# Substitutions in a minibinder against a Bacillus ArpU family transcriptional regulator

The target is an ArpU family transcriptional regulator from Bacillus.

Target sequence: MNQLSFFTYVGEKEIRPFVIEELKKYKVLRVRFQNQQERMEIGADILFPELRKIDAHELKYRQLHRAFEHALDREEQQILEMKYMSATELNDDYIYTVLGMKRGKFYRKRKSGILNFATALEMI

Starting binder sequence: MSLIEKLIIRAALRKAAGEEEGEEDDEELYGSVNVSDDALISKMQSNPKAKRIYKRIVKKLAKIYKKSGDKRKYSQIKKAQRLLSQ

Predicted structure:
Amino acid sequence: MNQLSFFTYVGEKEIRPFVIEELKKYKVLRVRFQNQQERMEIGADILFPELRKIDAHELKYRQLHRAFEHALDREEQQILEMKYMSATELNDDYIYTVLGMKRGKFYRKRKSGILNFATALEMI
Amino acid sequence: MSLIEKLIIRAALRKAAGEEEGEEDDEELYGSVNVSDDALISKMQSNPKAKRIYKRIVKKLAKIYKKSGDKRKYSQIKKAQRLLSQ
């Protein structure tokens, strides 16, 4: 409730670049986490868990992952993934065409995705 | 400077300039993230319209958080209010 009141006066445009930075961190940390898990499964004895320590990067990844997976609907996830987390920059026309969305819906869902992600991360 | 303070300053500057929320303006927003705290404060304090808007936003949020009993947010907004006294 109080988070929604804040955005009545400030607006999504102001927080958007900060949320985009968090999404780029999530992109990188997701790869790091996947590589770590694969090395443990392939080359490590899983029976020795004391050799595995949770570091600050893993904790940040888990925070970002929970927010992305549980605070966003499927359409919000698809938009933010393709727009801000893809290997190459994709233009908006391509994204909403591939996703089968009208332009208006695309920008409404980007906005709600940004706000929901920021709220889940308690950025304000 | 806290994220809340930065966001209110940026909103005040945008509103003072008469800018609408642009749905397609990510490139401009990316550039503005790199502005230092001191530069952002100076830009707002040198803009009388932005200062008035900043004061108005802070005052409204303070009332909301006080009425709702959100002590942490109220404290953060009171800190944001004091920013103009520097």

All structures and binding effects described here are computational predictions, not measurements.

## L to K at position 3 and L to R at position 7

Replacing these two leucines in the binder's first helix gives a large predicted loss. In the starting design, L3 rests against target F18 and M123, and L7 against target F6, E14, I15 and F18. The candidate cannot be placed reliably, plausibly because charged side chains suit this mostly hydrophobic patch poorly.

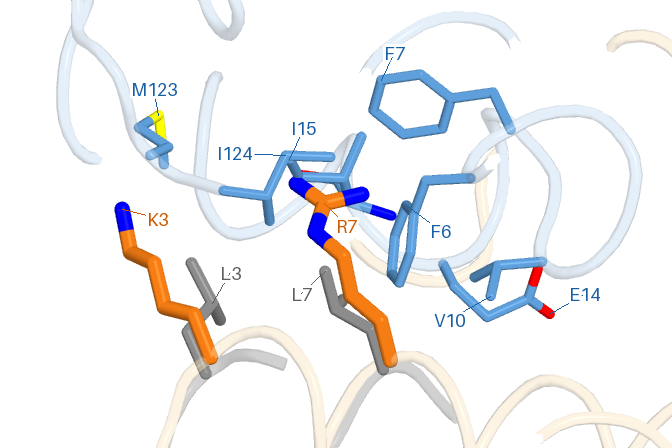
L to K at position 3 and L to R at position 7, overlaid on the earlier pose, with old side chains gray, new ones orange and target residues, including F6, I15 and M123, blue. Each close-up shows one of several predicted models, with close polar atoms joined by dashes; the description keeps to bonds found in a majority of the models.

## L to A at position 3

Alanine at this position is predicted to be strongly deleterious. Binder A3 loses target F18 and only grazes M123, while neighbouring binder I4 loses target I124, among other changes. A methyl group appears too short to cover the patch.

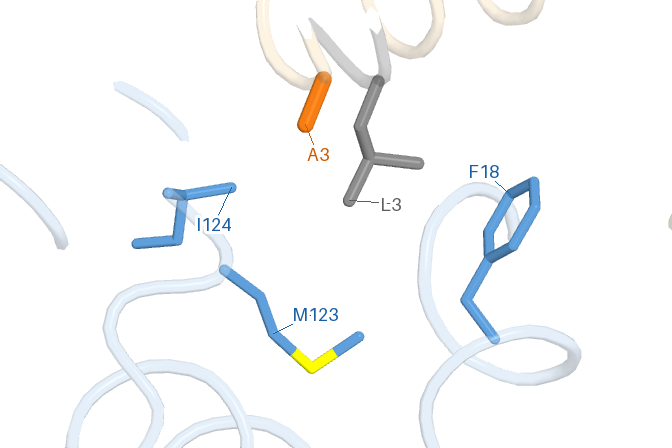
L to A at position 3, with target F18, M123 and I124.

## A to L at position 11

Predicted binding is reduced with leucine at this first-helix site. Binder L11 meets target V10 and E14, as alanine does, but binder R14 stops packing against target E14 and binder I57 loses target Y9. Although some contacts form elsewhere, the added bulk may disturb a close fit.

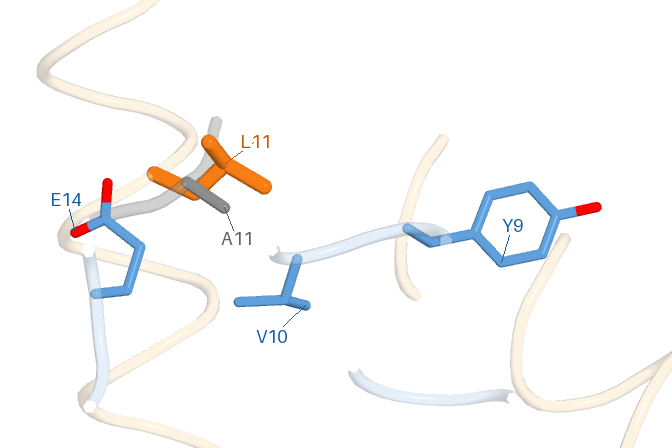
A to L at position 11, with target Y9, V10 and E14.

## Y to W at position 30

This exchange in the binder's second helix is predicted to be neutral and is not retained. Both aromatic residues lie against target I20, and the larger ring finds no additional partner.

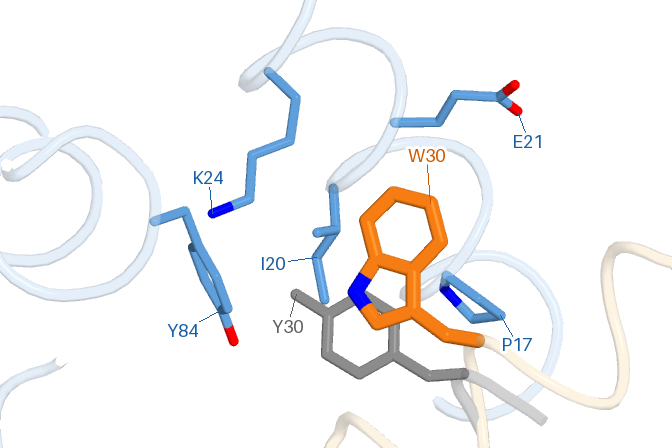
Y to W at position 30, with target P17, I20 and E21.

## I to Q at position 8

A large predicted loss follows from placing glutamine here in the first helix. Binder I8 sits against target F6, whereas Q8 only skims F6, Y9 and V10, and binder I4 loses target I124. The polar amide is probably a poorer partner for the phenyl ring.

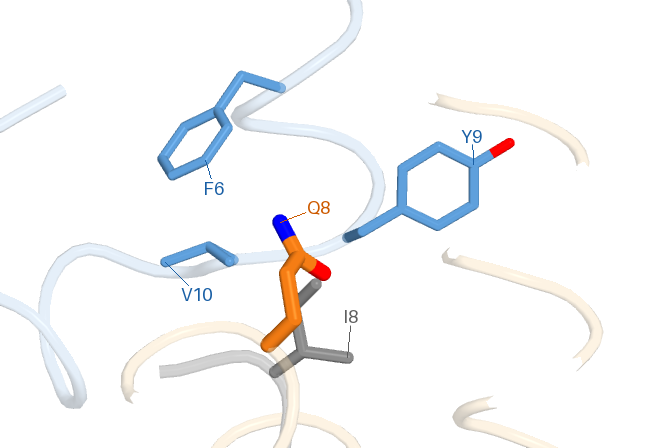
I to Q at position 8, with target F6, Y9 and V10.

## L to R at position 3 and D to Q at position 26

Together, these substitutions are predicted to be strongly deleterious, and no dependable binding arrangement emerges. Binder D26, in the second helix, ordinarily forms salt bridges with target R16, K83 and R110 and a hydrogen bond to Y84. Glutamine lacks the charge that complements this basic cluster, but binder L3 is also removed, so the effects cannot be separated.

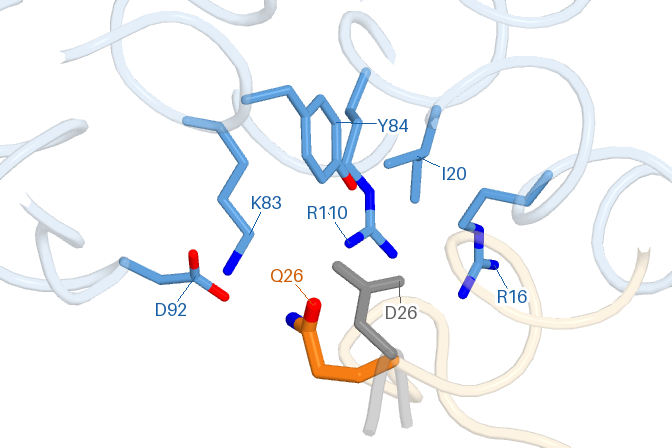
D to Q at position 26, overlaid on the earlier pose, with target R16, K83, Y84 and R110.

## Y to M at position 30

Predicted binding is improved with methionine, and this candidate replaces the starting design as the running best. Binder M30 keeps tyrosine's contact with target I20 and also reaches P17. Since tryptophan brings no gain, a flexible nonpolar chain seems to matter more here than size.

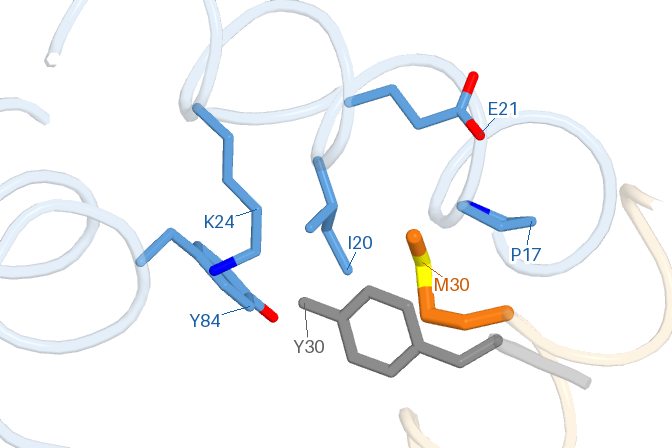
Y to M at position 30, with target P17, I20 and E21.

## R to L at position 14 and L to G at position 29

This pair produces a large predicted loss. In the first helix, binder L14 gives up arginine's salt bridge to target E14. In the second, G29 has no side chain to replace leucine against target R16 and P17, and glycine may also loosen the helix. Binder D26 loses its links to target I20, Y84 and R110. Either substitution could be responsible.

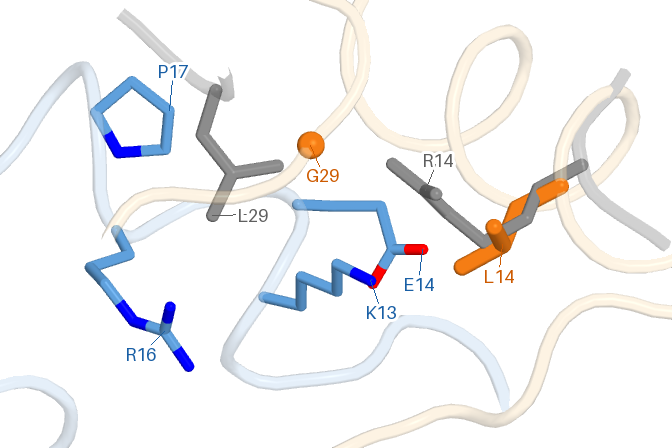
R to L at position 14 and L to G at position 29, with target K13, E14, R16 and P17.

## L to P at position 3 and R to Q at position 10

The combination is predicted to be deleterious. Binder P3 loses target F18 and scarcely reaches M123. Further along the first helix, R10 forms a salt bridge with target E14 and leans on F18, whereas Q10 only brushes them. Both substitutions reduce coverage of F18, a possible cause of the loss.

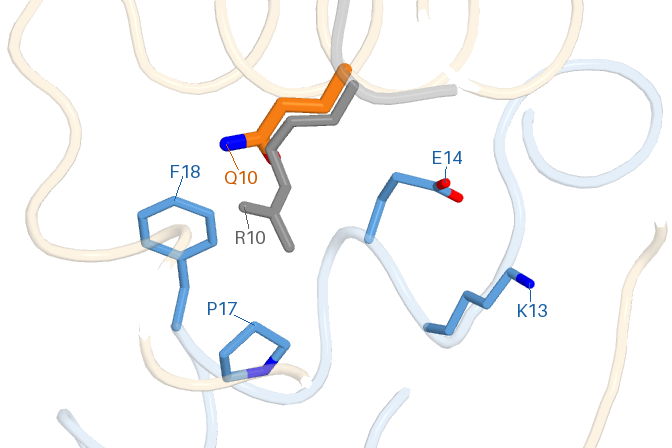
R to Q at position 10, with target E14 and F18.

## E to M at position 5

Methionine at this first-helix site leaves predicted binding essentially unchanged and is not adopted. Neither binder E5 nor M5 contacts the target persistently, and new backbone hydrogen bonds to target K13 and R16 elsewhere bring no evident benefit.

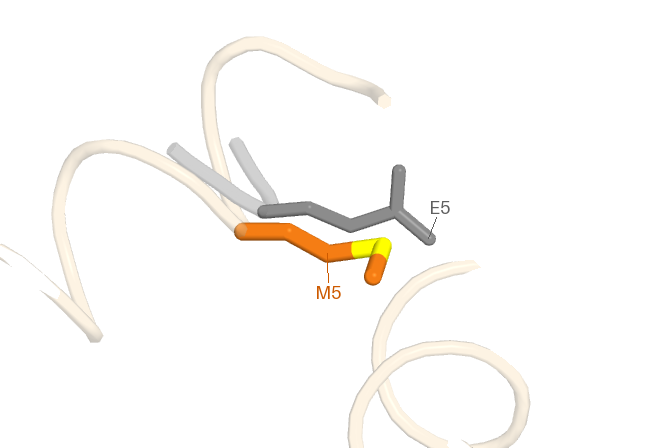
E to M at position 5, with no target residue near enough to show.

## L to Q at position 3 and Y to N at position 65

Predicted binding is greatly reduced with these substitutions, and the candidate's placement on the target is uncertain. Binder Y65, in the fourth helix, makes only glancing contact with target F6 in the running best. Losing binder L3 may be explanation enough, given the result with alanine, although N65 could contribute.

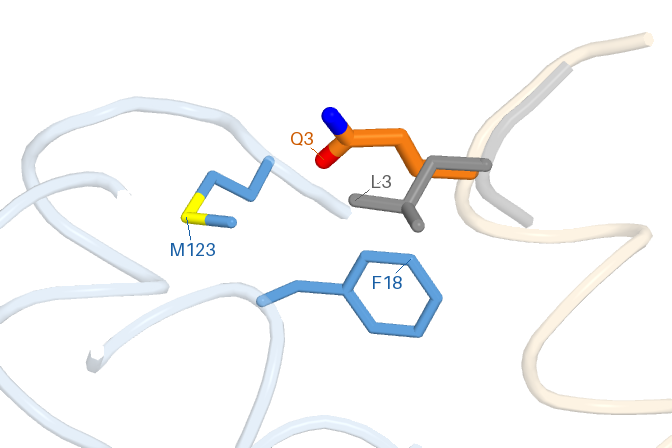
L to Q at position 3, overlaid on the earlier pose, with target F18 and M123.

## R to Q at position 14 and L to M at position 29

Making both changes yields a large predicted loss. Binder Q14 lacks the salt bridge to target E14, and binder A11 also loses that residue. Binder M29 keeps target P17 but trades R16 for K13. The missing salt bridge is a plausible cause, although position 14 is never changed independently of position 29.

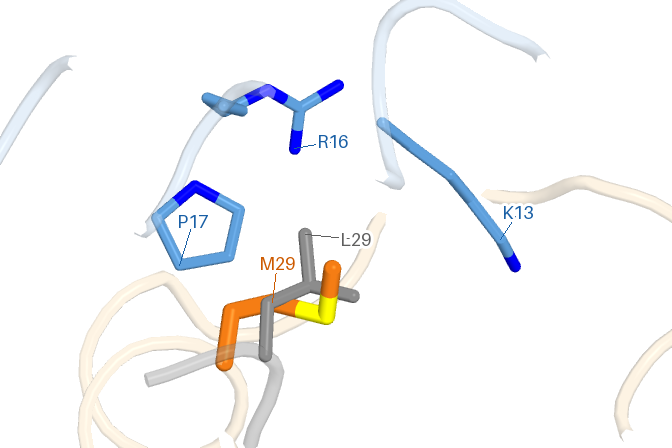
L to M at position 29, with target K13, R16 and P17.

## I to W at position 8 and R to A at position 10

Predicted binding falls with this first-helix pair. Binder W8 makes only marginal contact with target F6, and binder L7 loses F6, suggesting that a bulky ring fits poorly despite being hydrophobic. Binder A10 also gives up the salt bridge to target E14 and the contact with F18, so the cause is ambiguous.

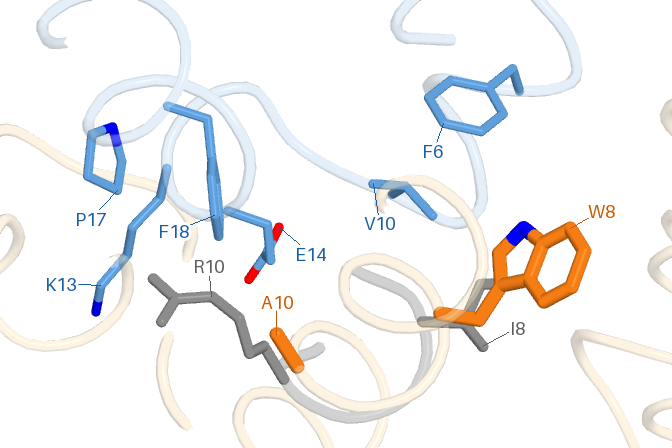
I to W at position 8 and R to A at position 10, with target F6, V10, E14 and F18.

## I to E at position 64

Glutamate in the binder's fourth helix is predicted to be neutral, so the running best stands. Binder I64 lies against target S5 and Y9, while E64 hydrogen bonds to both and still rests on Y9. These bonds may just offset the cost of removing water from a carboxylate.

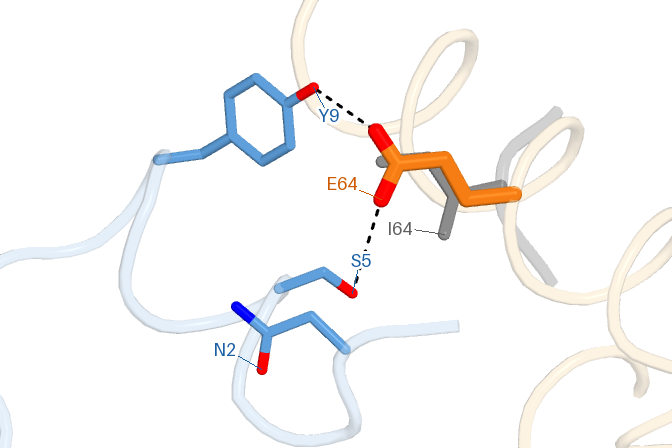
I to E at position 64, with target N2, S5 and Y9.

## R to F at position 10 and I to E at position 64

This candidate shows a predicted gain and becomes the running best, carrying both substitutions forward with M30. Binder F10 gives up the salt bridge but packs against target E14 and F18, and binder E64 again hydrogen bonds to target S5 and Y9. New contacts include binder S32 with target F18 and binder D70 with target N2. Because E64 alone is neutral, the gain probably comes from the phenyl ring covering F18, though it may require both substitutions.

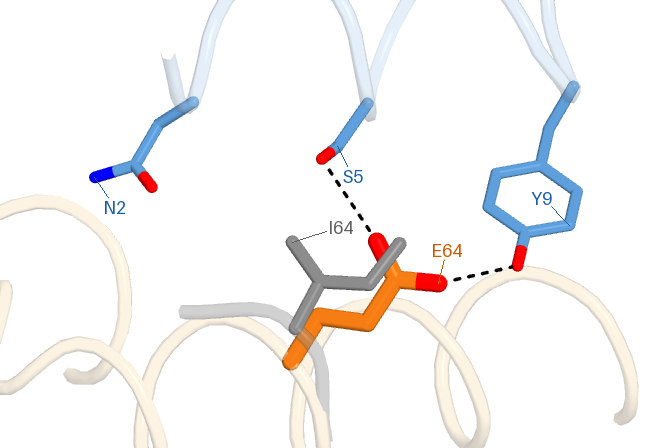
I to E at position 64, with target N2, S5 and Y9.

## L to R at position 3

Arginine is predicted to be deleterious here. Binder R3 still lies against target M123 but loses F18, as does binder S32. As with alanine and proline, the replacement appears unable to cover F18 the way leucine does.

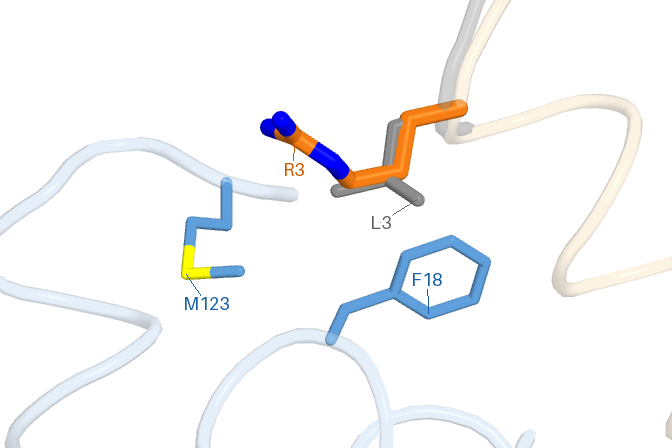
L to R at position 3, with target F18 and M123.

## M to E at position 30 and V to A at position 33

These second-helix substitutions bring a large predicted loss. Binder M30 touches target P17, I20 and E21, whereas E30 has no lasting partner, perhaps because it suits the nonpolar surface poorly and is repelled by target E21. Binder A33 keeps target F18 and E21 but loses P17. Both substitutions withdraw from P17, and their contributions are unresolved.

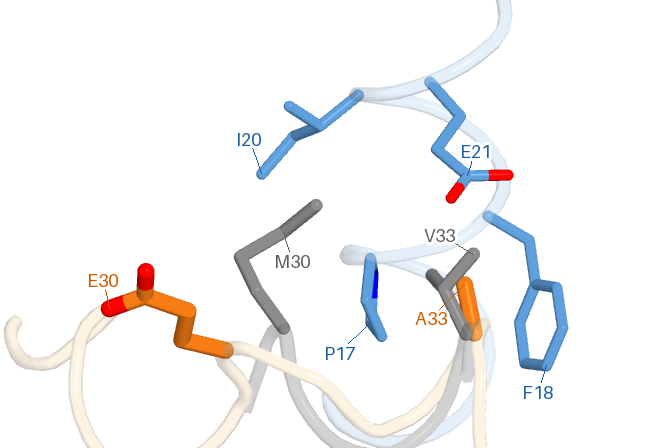
M to E at position 30 and V to A at position 33, with target P17, F18, I20 and E21.

## Final design and the target's preferences

The best design overall combines Y to M at position 30, R to F at position 10 and I to E at position 64. Its interface is modelled with confidence, and predicted binding is improved over the starting design.

Final binder sequence: MSLIEKLIIFAALRKAAGEEEGEEDDEELMGSVNVSDDALISKMQSNPKAKRIYKRIVKKLAKEYKKSGDKRKYSQIKKAQRLLSQ

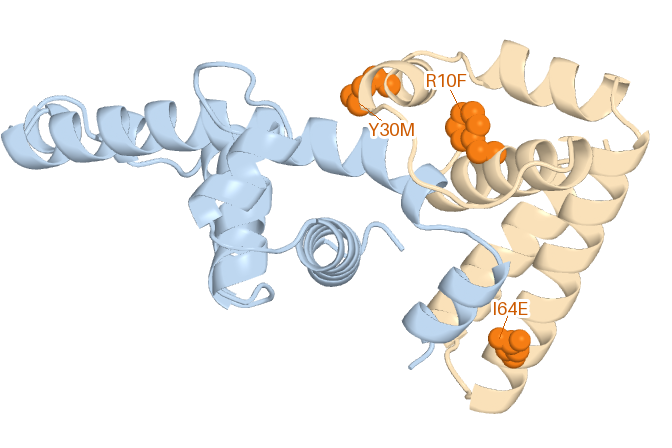
The final complex, with the target pale blue, the binder pale orange and side chains differing from the start as orange spheres.

The predictions favor a closely fitting hydrophobic face on the binder's first helix: L3 against target F18 and M123, I8 against F6, a small A11 beside V10 and E14, and, in the presence of binder E64, F10 against F18. Binder L7 lies amid this patch but is never tested alone. In the second helix, flexible M30 is preferred to an aromatic residue over target P17 and I20.

Paired substitutions more tentatively support keeping binder L29 and V33 against target P17, binder R14 opposite target E14, and binder D26 at the basic cluster of target R16, K83 and R110. Binder position 64 accepts isoleucine or glutamate, and position 5 tolerates methionine.

The predictions disfavor a short or charged side chain at binder position 3, a polar one at position 8, extra bulk at position 11 and, less certainly, an acidic residue at position 30.